The target is the M protein trans-acting positive regulator (MGA) HTH domain-containing protein from Enterococcus.

Target sequence: MNVKGKRMMLDNLLESKVRNKVLIFMILFNNNVLHLDKMSTYLNISDVYLKYLVTELNQLLQGKARIQFQKNKHLKLIMAKNVNYLEIIHQIYGESIIL

Starting binder sequence: GKEEIIREAQRKIRKAYKKHFRVFRKIFNEHMAEPDPASIKVIIKYGDKFTEAFKDYMVEVLSILEEAARKIRELEEEEGQ

Every structure and binding outcome here comes from computational prediction, not from measurement.

How do F to L at position 24 and E to Q at position 66 look for binding? Unremarkable, with predicted binding about unchanged. In the binder's first helix, F24 only grazes target L86 and I89, and leucine makes no lasting contact. In the second helix, Q66 replaces a salt bridge to target K6 with a hydrogen bond, and binder S63 also bonds to that lysine, which may offset the lost charge. The starting design remains the baseline.

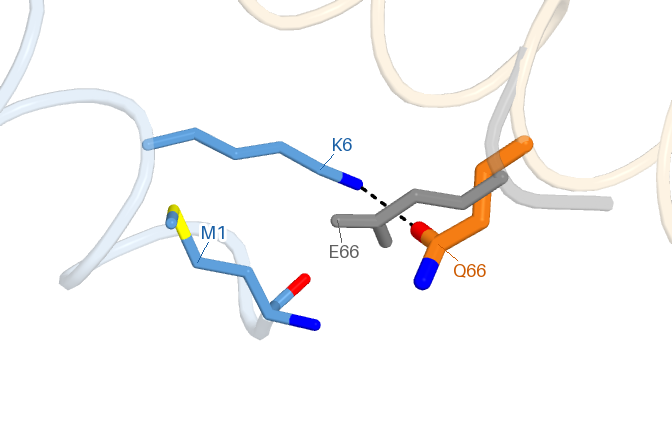
E to Q at position 66 is shown near target M1 and K6, with the old side chain gray, the new one orange and target residues blue. Only one of the repeated predictions is pictured each time, with dashes for its possible hydrogen bonds; a bond that most other predictions lack is treated as absent in the text.

Is F to N at position 24 an upgrade? Yes, a predicted upgrade. Asparagine rests against target L86 and hydrogen-bonds to target H90, a polar contact that neither phenylalanine nor leucine can offer. Binder F21 loses H90, but binder A38 gains target N30 and N31, so the benefit may be spread across the interface. This design becomes the baseline.

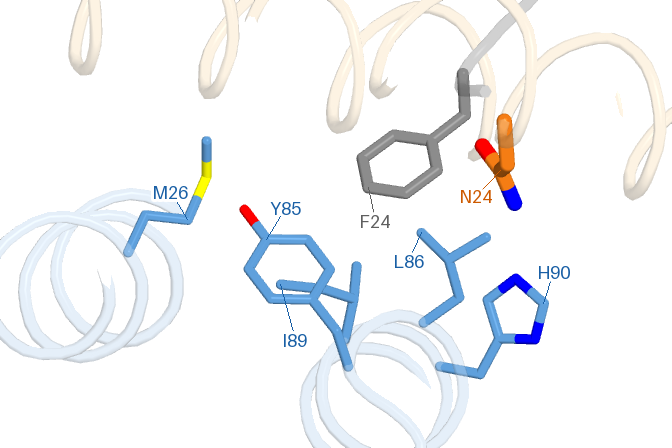
F to N at position 24 is shown with target M26, Y85, L86, I89 and H90.

May I ask whether G to F at position 47 is bad news for binding? Yes, the prediction is very bad news. G47, in the binder's second helix, lies just within reach of target L23, M26 and Y93. With phenylalanine there, the binder has no reliably modelled placement. This particular design may not accommodate the ring, but there are no contacts to confirm that. The baseline keeps glycine.

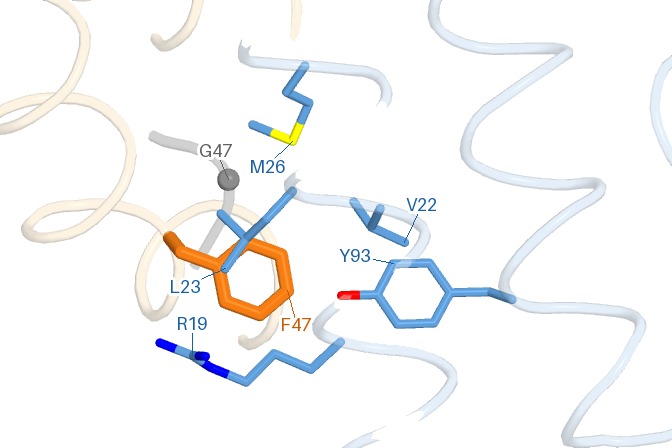
G to F at position 47 is shown with target R19, V22, L23, M26 and Y93.

What happens to binding when the binder carries I to K at position 43 and I to A at position 44? It probably deteriorates sharply. In the second helix, I43 sits against target M26, I27 and N30, and I44 against target L23. With both replaced, the complex cannot be modelled with confidence. Adding a charge and removing bulk plausibly spoil this largely hydrophobic patch, though their effects cannot be separated. Neither substitution is kept.

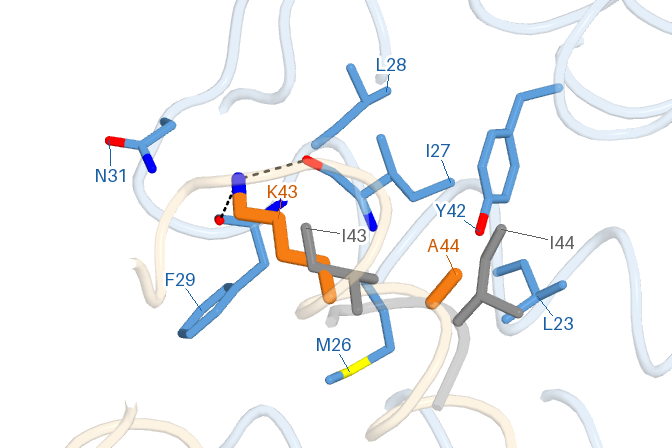
I to K at position 43 and I to A at position 44 are shown with target L23, M26, I27, L28, F29, N31 and Y42.

How does A to S at position 38 compare with the baseline? It probably outperforms it. This residue lies in the loop between the binder's helices, where alanine and serine alike touch target N30 and hydrogen-bond through the backbone to target N31. A hydroxyl may suit these polar neighbors, but the unchanged contacts do not explain the gain. S38 joins the baseline.

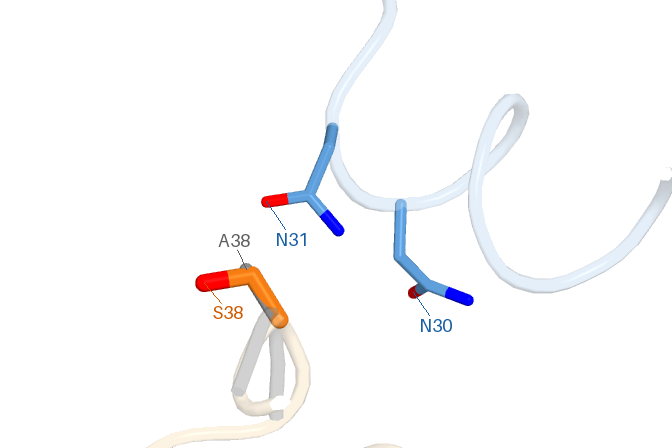
A to S at position 38 is shown with target N30 and N31.

In terms of binding, is I to L at position 43 an improvement or a regression? A predicted regression. Leucine meets the same target residues, M26, I27 and N30. Elsewhere, binder S38 gains a hydrogen bond to the backbone of target N30, and binder F50 loses target Y85. Isoleucine branches closer to the backbone and may fit this surface better, although the contacts give no clear cause. I43 stays.

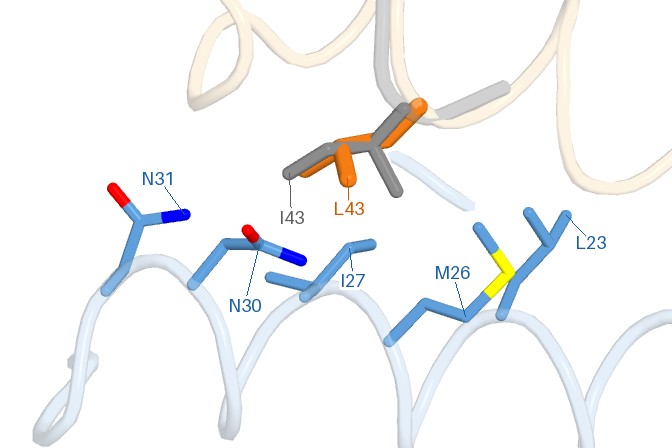
I to L at position 43 is shown with target L23, M26, I27, N30 and N31.

How does F to Y at position 50 look for binding? Unremarkable, with little change predicted. Either ring extends from the second helix to target M26, L86, I89 and Y93, though tyrosine gives up Y85. The added hydroxyl finds no hydrogen-bond partner on the target, which suggests that the ring does the work. The baseline retains F50.

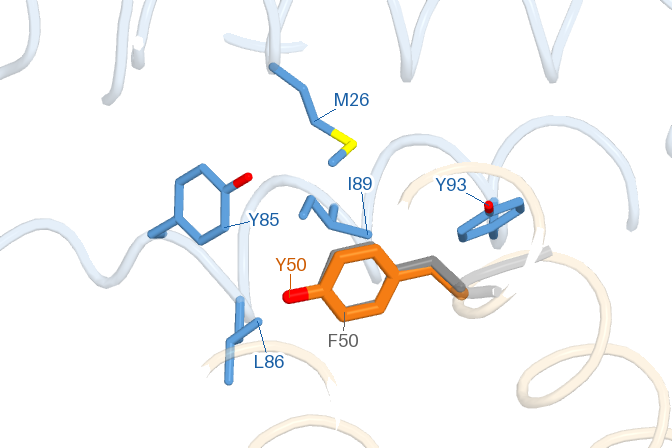
F to Y at position 50 is shown with target M26, Y85, L86, I89 and Y93.

Is F to H at position 28 an upgrade? Yes, an upgrade is predicted. Histidine, in the first helix, preserves the contacts with target Y85 and L86, while binder F50 loses Y85. A smaller, more polar ring may sit more comfortably here, but no new contact accounts for the result. H28 is carried forward with N24 and S38.

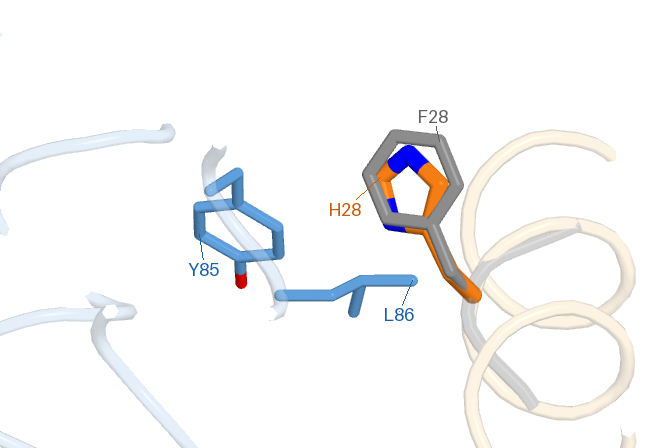
F to H at position 28 is shown with target Y85 and L86.

Would you mind telling me whether D to R at position 48 and E to Y at position 66 are bad news? Yes, for predicted binding they are. These acids in the second helix form salt bridges with target R19 and K6 respectively, and neither replacement holds a stable contact. Binder V59 also loses target R7, and binder L62 loses K6. Removing negative charge opposite basic residues is a plausible cause, but neither substitution can be blamed alone. Both are dropped.

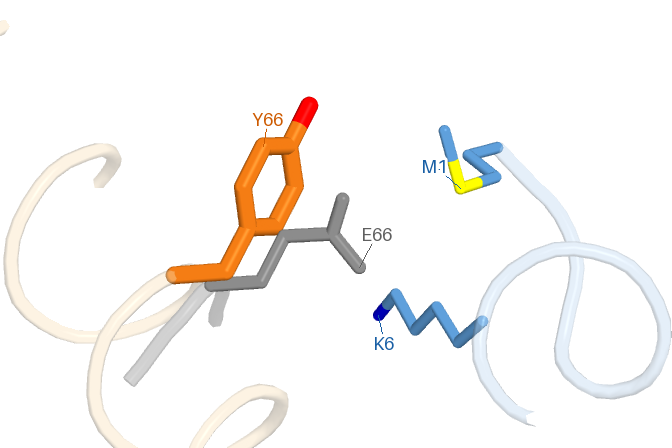
E to Y at position 66 is shown with target M1 and K6.

What happens to binding when the binder carries N to Y at position 24 and G to F at position 47? It probably improves. N24 touches only target L86 in this baseline, whereas tyrosine reaches I89 and H90 too. F47 spreads across target R19, V22, L23 and M26, and binder H20 and F21 engage H90. The added surface apparently outweighs losses that include binder I44's contact with L23 and binder D48's salt bridge to R19.

The same phenylalanine fares very badly in the earlier design, so its value seems to depend on context. Y24 may help it settle, but positions 28 and 38 also differ between those designs. Both substitutions enter the baseline.

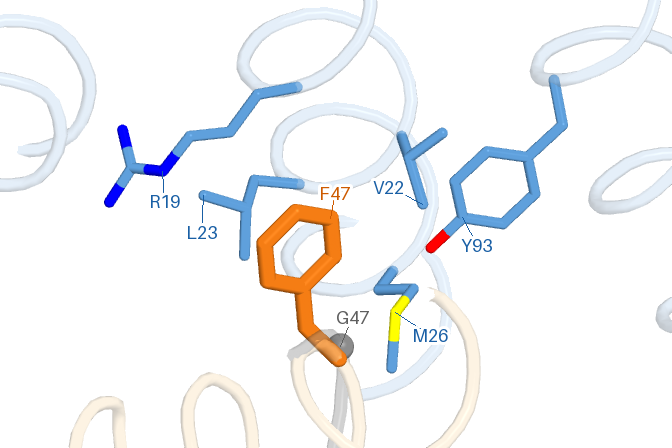
G to F at position 47 is shown with target R19, V22, L23, M26 and Y93.

How does Y to F at position 46 compare with the baseline? It probably matches it. Both rings only brush target M26 from the second helix, so the hydroxyl appears dispensable. Binder Y24 gains a hydrogen bond to target H90 but loses target I89. The baseline keeps Y46.

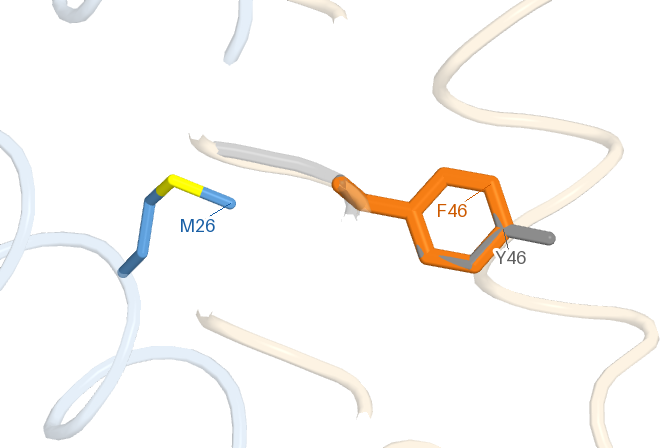
Y to F at position 46 is shown with target M26.

Is the design with F to L at position 54 and K to R at position 55 an improvement or a regression? A predicted regression. In the second helix, F54 spans target L14, H90, Y93 and I97, while leucine reaches only the last two. Arginine keeps the salt bridge to target D11 but loses contact with target R7 and L10. Binder H20 also loses its bond to H90. Reduced coverage may explain the decline, with either substitution contributing. The baseline stands.

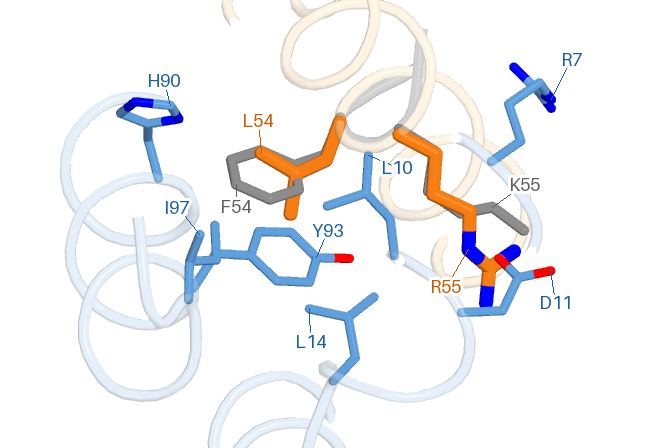
F to L at position 54 and K to R at position 55 are shown with target R7, L10, D11, L14, H90, Y93 and I97.

How does F to Q at position 47 look for binding? Very poor, with a large predicted deterioration. Glutamine still touches target V22, L23 and M26 and adds a hydrogen bond to target Y93, but no longer lies against R19. Binder D48 regains its salt bridge, while the first helix loses contacts with target L86 and I89. In this design, polar bonds seem a poor exchange for a ring on a hydrophobic patch. F47 stays.

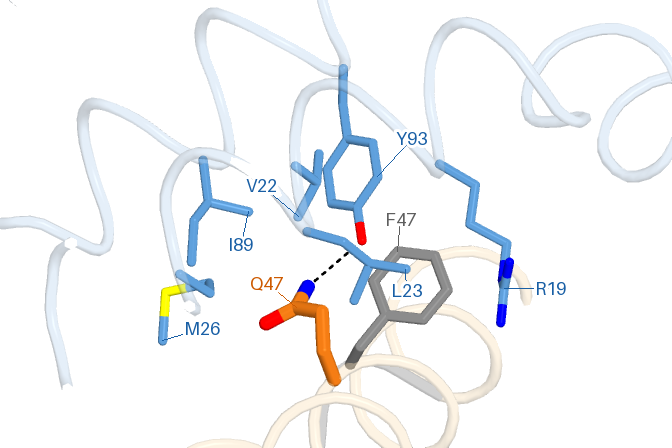
F to Q at position 47 is shown with target R19, V22, L23, M26, I89 and Y93.

Are F to K at position 54 and D to E at position 56 an upgrade? No, a predicted downgrade. Lysine keeps target Y93 and I97 and hydrogen-bonds to target H90, but loses L14, and binder H20's bond to H90 disappears. E56 barely reaches target R7, with which D56 forms a salt bridge. Both designs that remove the ring at 54 decline, hinting that it matters, though each has a second substitution. Neither change is adopted.

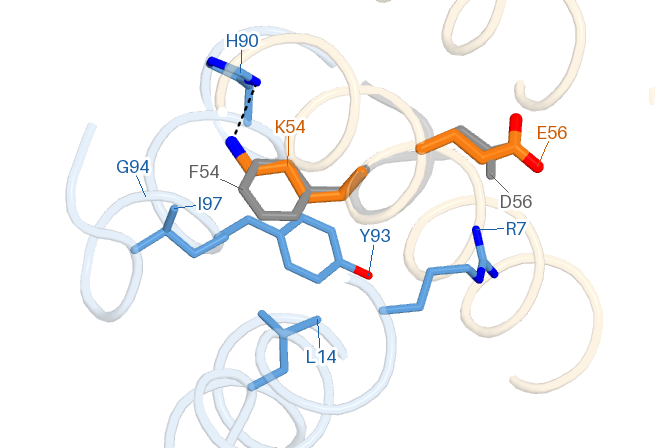
F to K at position 54 and D to E at position 56 are shown with target R7, L14, H90, Y93, G94 and I97.

May I ask whether P to L at position 37 is bad news? No, the prediction is neither good nor bad. Both residues only skim target N30 from the loop, while binder S38 trades its close contact with N30 for a hydrogen bond to that residue's backbone. Extra hydrophobic bulk seems to find little use here. The baseline keeps P37.

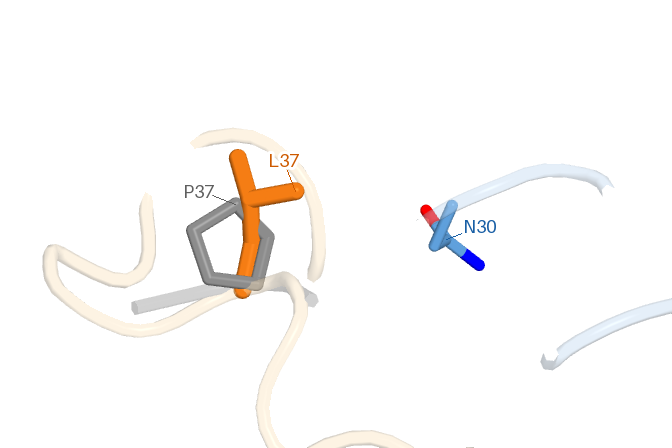
P to L at position 37 is shown with target N30.

What happens to binding when the binder carries S to Q at position 38? It probably stays level. Glutamine preserves the loop's contact with target N30 and its backbone hydrogen bond to target N31, a bond that needs no particular side chain. S38 remains.

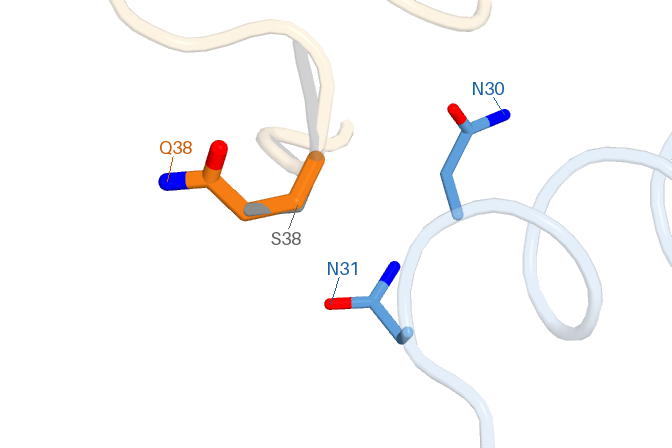
S to Q at position 38 is shown with target N30 and N31.

The best design overall carries F to Y at position 24, F to H at position 28, A to S at position 38 and G to F at position 47. It is predicted to bind far better than the starting design, with a confidently modelled interface.

Final binder sequence: GKEEIIREAQRKIRKAYKKHFRVYRKIHNEHMAEPDPSSIKVIIKYFDKFTEAFKDYMVEVLSILEEAARKIRELEEEEGQ

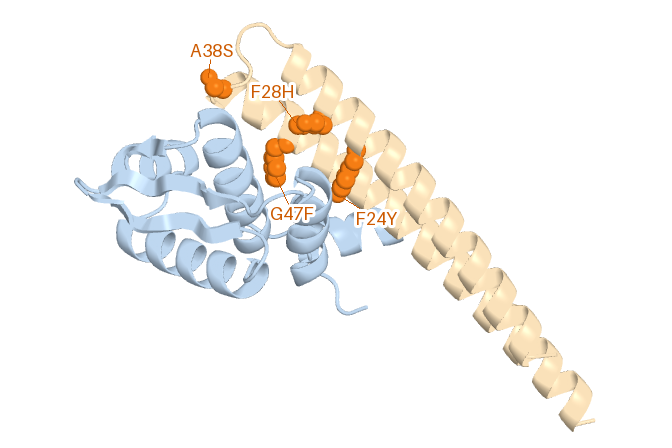
The final complex is shown with the target pale blue, the binder pale orange and side chains that differ from the start as orange spheres.

What does this target want from a binder? The predictions favor a hydrophobic face on the second helix: I43 against target M26 and I27, an aromatic ring at 50 against I89 and Y93, and probably F54 between L14, H90 and I97. They favor F47 over target V22, L23 and M26, but only in the design that also has Y24, H28 and S38. In the first helix, they favor Y24, paired with F47, near target L86 and H90, and H28 beside Y85. The loop does well with a polar residue at 38 next to target N30 and N31, while positions 37 and 46 tolerate the changes tried.

The best model also pairs binder E52 and D56 with target R7, K55 with target D11, and E66 with target K6, though Q66 appears tolerated. The predictions argue against leucine at 43, lysine at 43 combined with alanine at 44, glutamine in place of F47, and replacing both acids at 48 and 66. They also caution against giving up the ring at 54, or trading hydrophobic coverage for a hydrogen bond.